# Side-chain variants of a minibinder against the Rrf2 family repressor of oqxAB

The starting design was a 64-residue minibinder built on two helices, and it could not be placed on its target with confidence. That target was the Rrf2 family transcriptional repressor of oqxAB, from Pseudomonadota. All structures and binding changes described here were computed predictions, not measurements.

Target sequence: MVDLRFSSALQIMLSVANAAQLGVDIVSSAQLAVGLNSNPSFVRKLLVPLSQAGLLSSIKGKFGGVTLGKAPAQITLADIYVAINPTRKLFASRDDIPHRCFVTANMDRIFEDVSTRSQAAVLGVLAELTLERYLREYAVRS

Starting design: MSEARRRELRYRIRQFQELFAWFQRGYEKVRRAGELTPDKAEQIRRTLAWIQRQIAELERELAQ

Structure prediction before any mutation:
């Protein structure tokens, strides 16, 4: 199963940051959707939490869209992950088991402990990676 | 081709045309700021060329 939310959010952030380097400070959701070959509604659903987290800023008006809310060196991949996945678990629990035994009753706690530890490790890695790191690579390859 | 698809293609072409104009203005902005490096100039050129290819592909589909 592939969750496209994080990869799409990272691609949005890189696209906005790269455009800014090339003199295009404001990018509309429609332009992001066209450039990403994606649904405009899906893009807008990602822009909201990214803006709420301060990673993007919304600009109203005829030439409205989004711009970076912080310098790329101040944005980590953990910031992006947390912005779009505040309640998302890494592992799904079995909510479809109709009855409980002593094993099933403890599986909720076991999965919660495993998920918490795994998410902390993932966030620890992502917190070391800045948008600036990959912006240079993105700019060279585009 | 359906009318809905034809309208979608025209919409996408317009978005790319606007994006093309935005990067042309971006070039001038970077140049006036004294920030136009050979790398940025090449990236803008590649971006404009890519946008033109997208428009050409959509126009070919629209002509079918």
């Amino acid at each position: 199963m592939v969750d496209l939310r994080f990869s799409s959010a990272l691609q949005i952030m890189l696209s906005v940051a790269n455009a800014a380097q090339l003199g295009v400070d404001i990018v509309s959701s429609a332009q992001l959707a066209v450039g990403l070959n994606s649904n405009p509604s899906f893009v807008r659903k990602l822009l909201v939490p990214l803006s709420q987290a301060g990673l993007l800023s919304s600009i109203k008006g005829k030439f409205g869209g989004v711009t970076l809310g912080k310098a790329p060196a101040q944005i980590t991949l953990a910031d992006i992950y947390v912005a779009i996945n505040p309640t998302r678990k890494l592992f799904a629990s079995r909510d479809d088991i109709p009855h409980r035994c002593f094993v099933t009753a403890n599986m909720d706690r076991i999965f919660e402990d495993v998920s918490t530890r795994s998410q902390a490790a993932v966030l620890g890695v992502l917190a070391e990676l800045t948008l600036e790191r990959y912006l240079r690579e993105y700019a060279v390859r585009s | 081709m359906s009318e809905a698809r034809r309208r979608e293609l025209r919409y996408r072409i317009r978005q790319f045309q606007e994006l093309f104009a935005w990067f042309q203005r971006g070039y001038e902005k970077v140049r006036r700021a004294g920030e136009l490096t050979p790398d940025k100039a090449e990236q803008i050129r590649r971006t404009l060329a890519w946008i033109q290819r997208q428009i050409a592909e959509l126009e070919r589909e629209l002509a079918q």

Each variant carried one change and was compared with the parent sequence, meaning the best design up to that point.

## The second helix

Binder Arg46→Gln altered a residue of the second helix whose contacts were unknown, given the uncertain placement of the starting design. The change was predicted to boost binding and entered the parent sequence. The binder now had a defined position, with Gln46 just grazing target Val140. Removing a long, charged side chain near a nonpolar one may have helped, although so light a contact explained little.

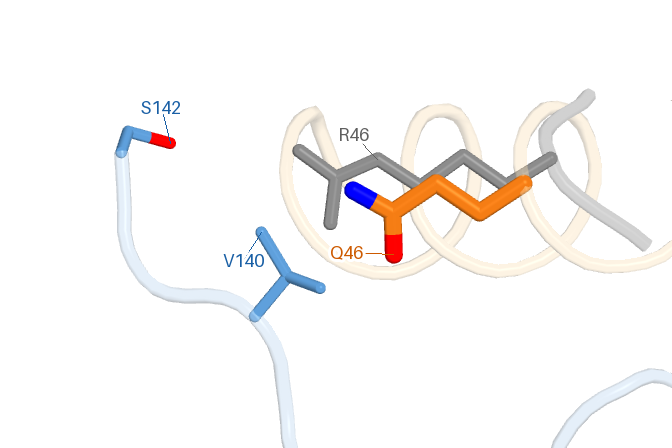
Binder Arg46→Gln with target Val140 and Ser142, showing the old side chain in gray, the new one in orange and target residues in blue. These views use one predicted model apiece and draw its polar contacts as dashes; the text goes by what most predictions agree on, which may be fewer bonds.

Binder Glu42→Phe replaced an acidic residue one turn earlier that made no consistent contact with the target. The result was a predicted loss, and Glu42 stayed. The variant could not be placed reliably, and the contacts offered no explanation.

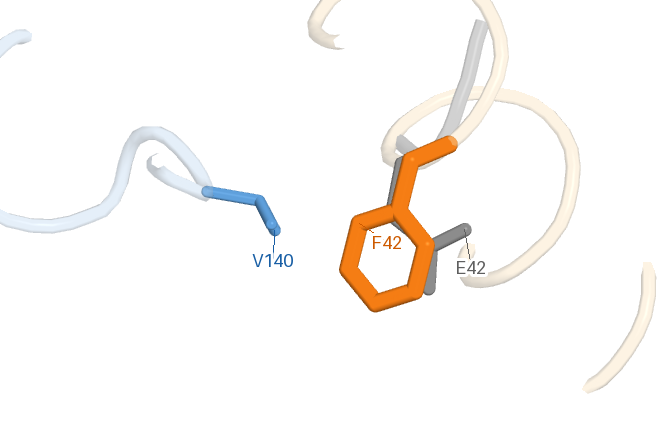
Binder Glu42→Phe near target Val140, with the variant superimposed on the pose of the parent sequence.

Binder Ile44→Leu moved the branch point of a side chain that rested against target Leu22. This was predicted to diminish binding, and the binder's position became uncertain. Since the two residues are alike in size and hydrophobicity, the particular shape of isoleucine probably mattered.

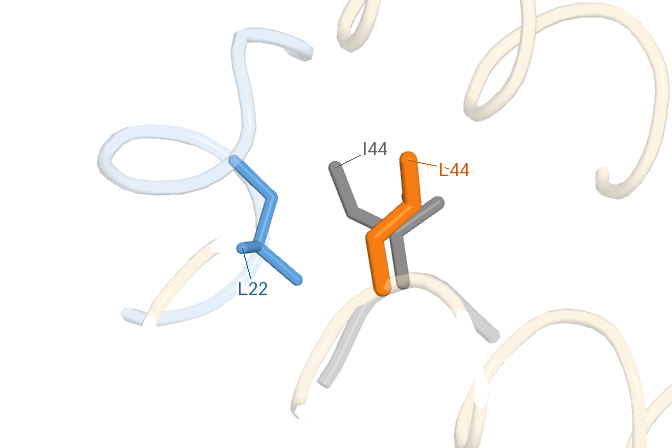
Binder Ile44→Leu beside target Leu22.

## The target-facing side of the first helix

Binder Phe16→Tyr added a hydroxyl to a ring that lay against Val34, in a helix of the target. A predicted loss followed, with no dependable model of the complex. The hydroxyl may have been poorly accommodated beside valine, whose side chain offers no hydrogen-bonding partner.

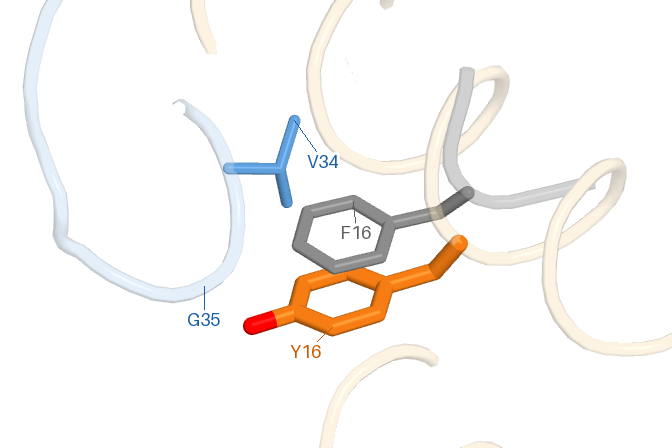
Binder Phe16→Tyr with target Val34 and Gly35.

Two turns along, binder Phe23→Leu exchanged the ring covering target Ala19, Leu22 and Val24 for a smaller aliphatic group. The predicted loss was large. No well-defined binding position remained, which suggested that hydrophobicity alone was insufficient and that this patch needed a broad, flat ring to span it.

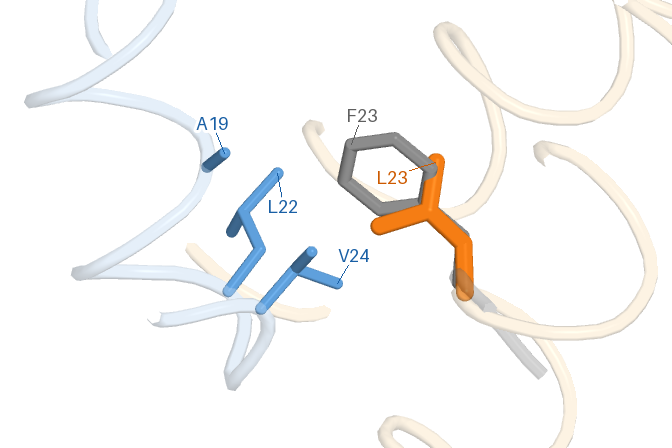
Binder Phe23→Leu with target Ala19, Leu22 and Val24, the variant overlaid on the pose of the parent sequence.

Binder Phe16→Arg put a flexible, charged side chain in place of the ring on target Val34. It was predicted to diminish binding, and the variant's placement was unresolved. As with tyrosine, a polar tip seemed a poor match for this nonpolar contact.

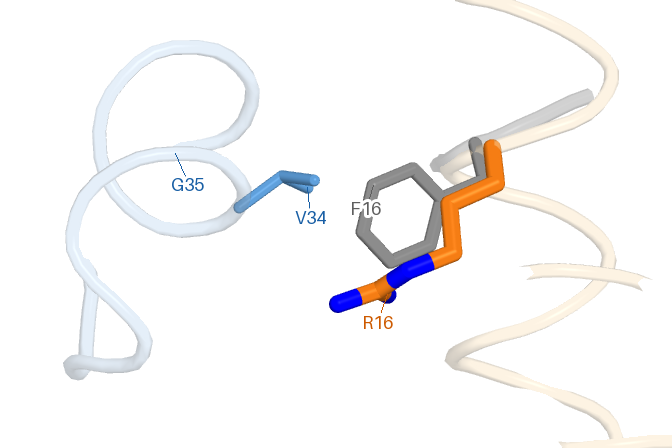
Binder Phe16→Arg with target Val34 and Gly35.

Binder Arg12→Tyr changed a residue that only brushed target Val34 and the loop residue Asn37. The variant showed a large predicted loss and had no reliable position on the target. The faint contacts of Arg12 did not account for an effect of this size, though its charge or its tendency to favor a helix may have contributed.

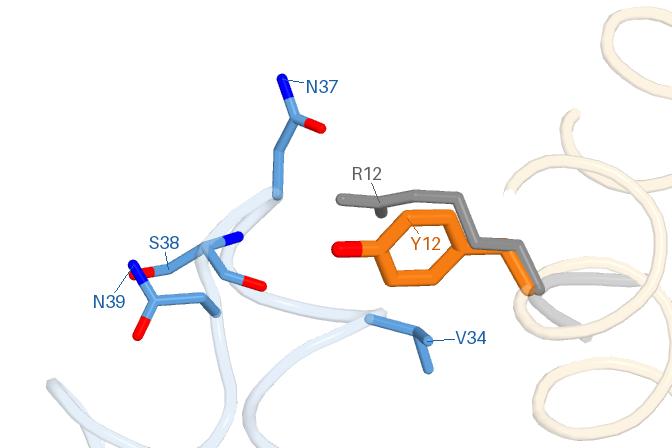
Binder Arg12→Tyr with target Val34, Asn37, Ser38 and Asn39, the variant overlaid on the pose of the parent sequence.

## Around target Val24 and Gln31

Binder Trp22→Ala reduced a bulky indole on the first helix, in contact with target Val24 and Gln31, to a methyl group. This produced a large predicted gain, and Ala22 joined Gln46 in the parent sequence. Alanine kept the contact with Val24 and gave up the one with Gln31, while binder Gln15 newly reached target Ala30. The tryptophan had probably held the helix away from the target, so that trimming it let neighboring turns sit better.

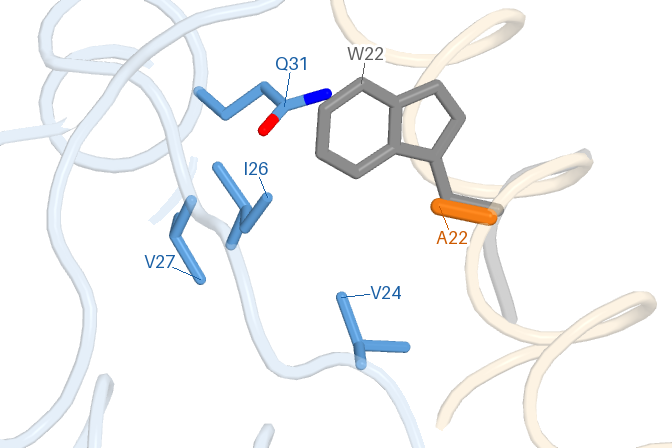
Binder Trp22→Ala with target Val24, Ile26, Val27 and Gln31.

One turn away, binder Leu19→Phe enlarged the side chain lying against target Gln31. The change was predicted to diminish binding and was not kept. Phenylalanine still met Gln31 and also reached target Val27, so wider contact did not mean a better design. The rigid ring may have disturbed the seating of the helix.

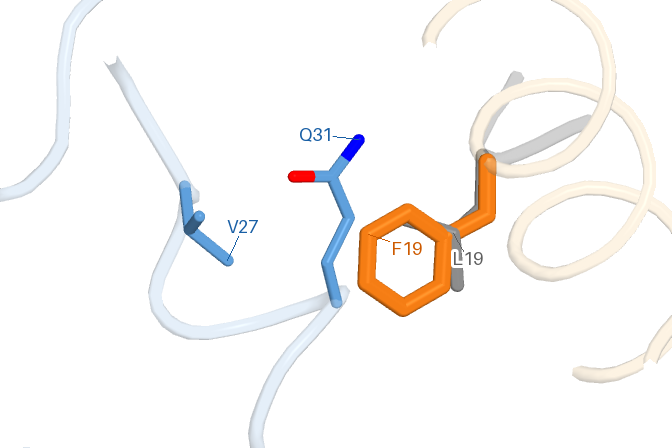
Binder Leu19→Phe with target Val27 and Gln31.

## Around target Leu22

Binder Tyr27→Phe removed the hydroxyl from a first-helix residue that made only glancing contact with target Leu22. A large predicted loss resulted. Phenylalanine touched Leu22 just as lightly, leaving the outcome unexplained by the interface; a role for the hydroxyl within the binder was one possibility.

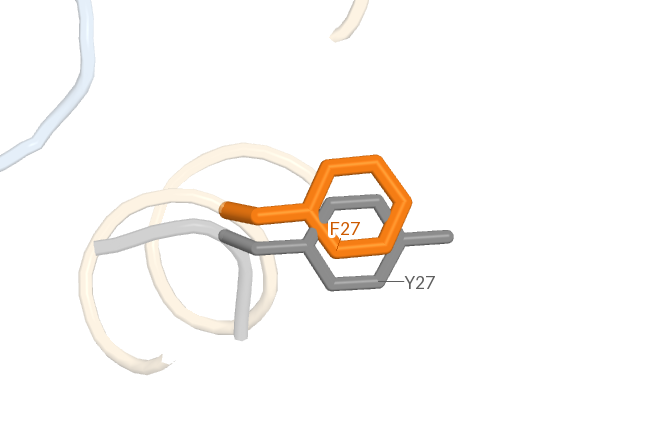
Binder Tyr27→Phe, with no target residue near enough to be drawn.

Binder Ile44→Tyr introduced a phenol where the second helix leaned on target Leu22. The outcome was a predicted loss, so isoleucine was retained. Tyr44 lay against Leu22 and formed a hydrogen bond to its backbone, but binder Lys29 lost its contact with target Gly23, and binder Val30 no longer met Leu22. The larger residue apparently gained its hydrogen bond at the expense of packing by the first helix.

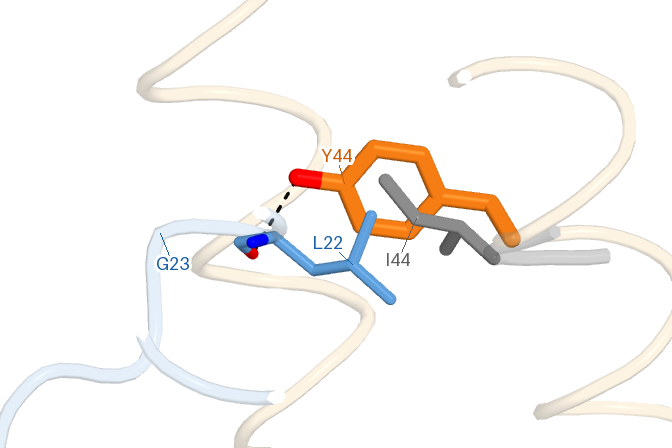
Binder Ile44→Tyr with target Leu22 and Gly23.

## The target helix from Ala30 to Gly35

Binder Gln15→Val placed a short, branched side chain at a first-helix position that contacted target Ala30 and Val34. It was predicted to boost binding, and the parent sequence now carried Val15, Ala22 and Gln46. Valine preserved both contacts and added one with target Gln31. A compact nonpolar group likely suited the methyl groups of this surface better than a flexible amide did.

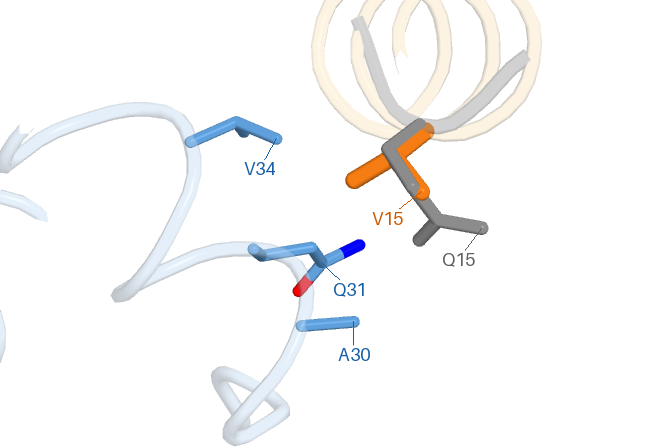
Binder Gln15→Val with target Ala30, Gln31 and Val34.

Next to it, binder Phe16→Trp expanded the ring resting on target Val34. Predicted binding was essentially unchanged, and Phe16 remained. The indole contacted both Val34 and target Gly35. Taken with the tyrosine and arginine variants, this suggested that the position had room for bulk but disfavored a strongly polar tip.

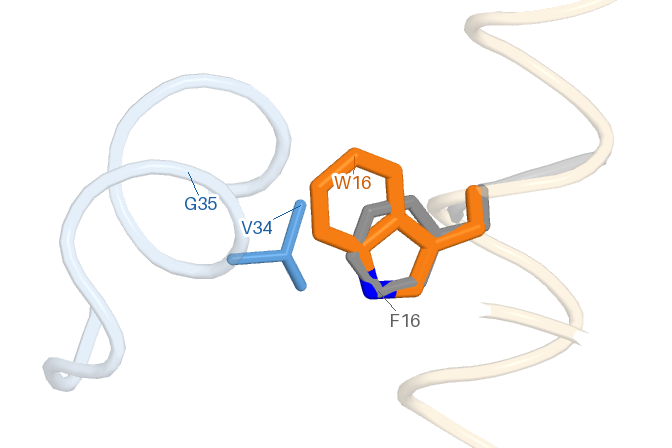
Binder Phe16→Trp with target Val34 and Gly35.

## The target loop from Gly23 to Asp25

Binder Gly26→Leu added a side chain where the first helix skimmed target Leu22, Gly23 and Val24. This was predicted to diminish binding sharply, and no clear arrangement of the complex emerged. Although glycine usually destabilizes a helix, its small size probably allowed a close approach to the target loop that leucine blocked.

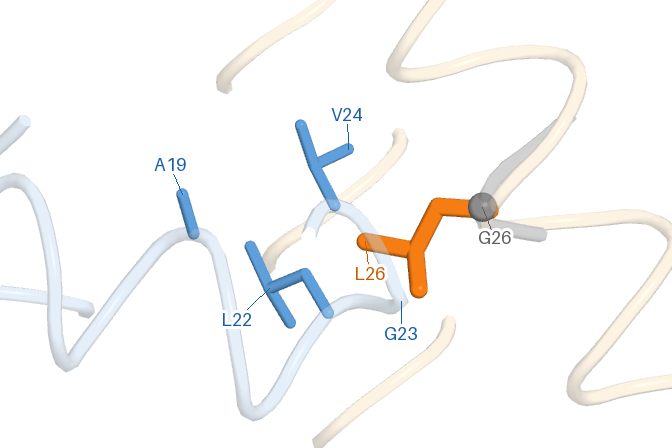
Binder Gly26→Leu with target Ala19, Leu22, Gly23 and Val24, the variant overlaid on the pose of the parent sequence.

Binder Phe23→Tyr attached a hydroxyl to the ring spanning target Ala19, Leu22 and Val24. The prediction showed neither a clear gain nor a clear loss, and the parent sequence kept phenylalanine. Tyrosine contacted the same residues, supporting the inference from the leucine variant that the aromatic ring was the important feature.

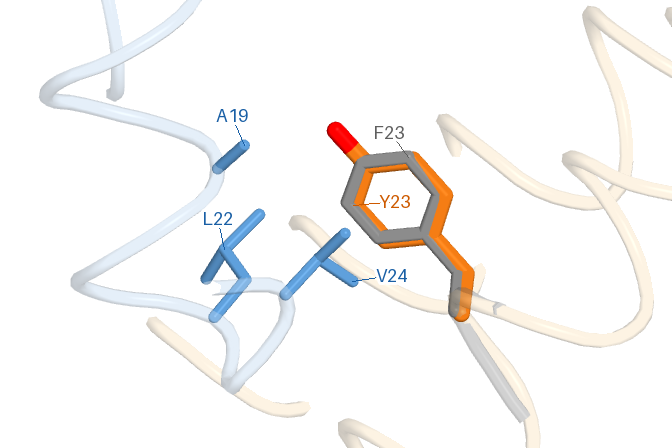
Binder Phe23→Tyr with target Ala19, Leu22 and Val24.

Binder Lys29→Leu replaced a first-helix residue that lay along target Gly23 and formed a salt bridge with target Asp25. The predicted loss was large, and the variant's position could not be established. Leucine cannot pair with a carboxylate, so the missing charge interaction was a likely cause.

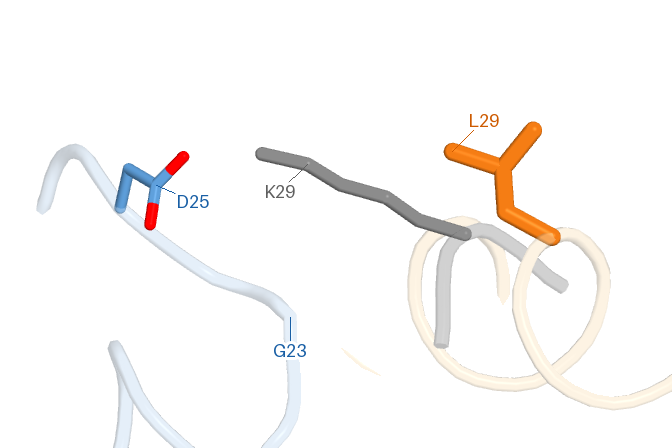
Binder Lys29→Leu with target Gly23 and Asp25, the variant overlaid on the pose of the parent sequence.

Binder Ala22→Tyr set an aromatic ring where a methyl group met target Val24. The change was predicted to diminish binding greatly and left the binder without a trustworthy placement. Both tyrosine and tryptophan had thus fared much worse than alanine, which pointed to limited space at this position.

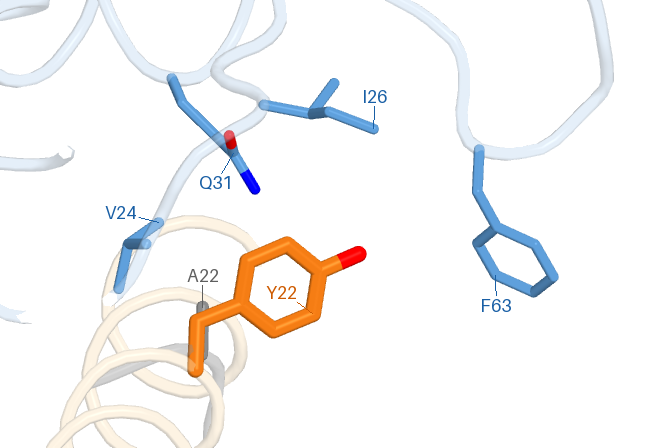
Binder Ala22→Tyr with target Val24, Ile26, Gln31 and Phe63.

Binder Phe23→Ser substituted a small polar residue for the ring on target Ala19, Leu22 and Val24. It brought a large predicted loss. Serine made no lasting contact with the target, and the binder was modelled in a different pose, consistent with the ring having anchored the earlier arrangement.

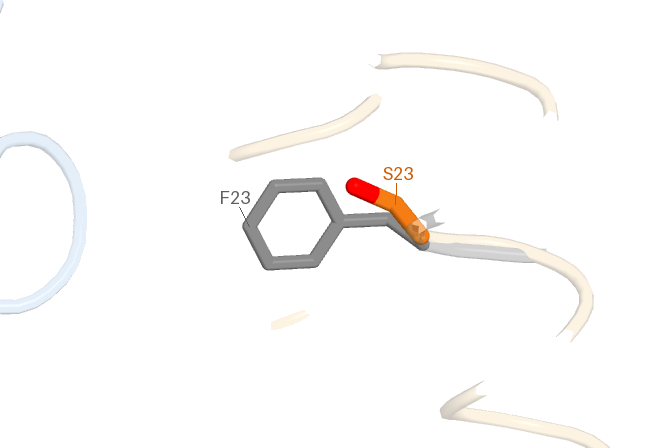
Binder Phe23→Ser, with the previous binder superimposed on the new pose and no target residue near enough to be drawn.

## The interface as a whole

The best design combined Gln15→Val, Trp22→Ala and Arg46→Gln. It showed a large predicted gain over the starting design, and its interface was modelled with confidence.

Final design: MSEARRRELRYRIRVFQELFAAFQRGYEKVRRAGELTPDKAEQIRQTLAWIQRQIAELERELAQ

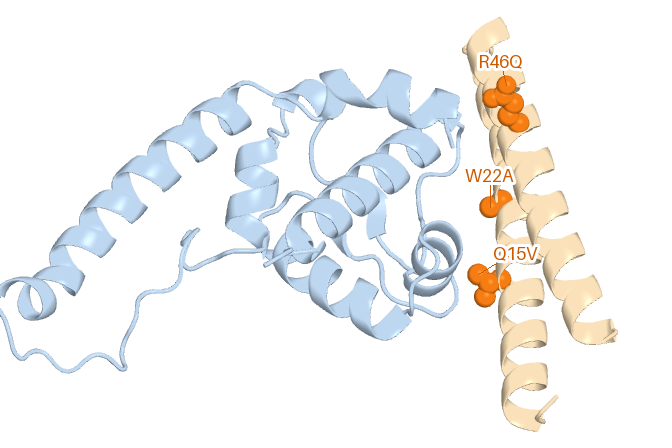
The whole final complex, with the target in pale blue, the binder in pale orange and the side chains that differ from the starting design as orange spheres.

The predictions favored a mostly nonpolar face on the binder's first helix, with large and small residues matched to the target surface. Against target Ala30, Gln31 and Val34, they preferred compact Val15, leucine over phenylalanine at position 19, and phenylalanine or tryptophan at position 16. The patch formed by target Ala19, Leu22 and Val24 called for an aromatic ring at binder position 23, either phenylalanine or tyrosine, flanked by small Ala22 and Gly26. Binder Lys29 supplied a positive charge for target Asp25.

Binder Val30, Gln43 and Ile44 gathered around target Leu22, with Gln43 also reaching target Ala139. Of these, only position 44 was varied, and isoleucine ranked above both leucine and tyrosine. At the margins, the predictions favored glutamine over arginine at binder position 46 and the retention of Glu42, Arg12 and Tyr27, despite their having little or no contact with the target.

The changes to avoid in the binder, by these predictions, were bulk at positions 22 and 26, a strongly polar tip at 16, loss of the ring at 23 and loss of the charge at 29. An added contact or hydrogen bond was not in itself enough for a predicted gain.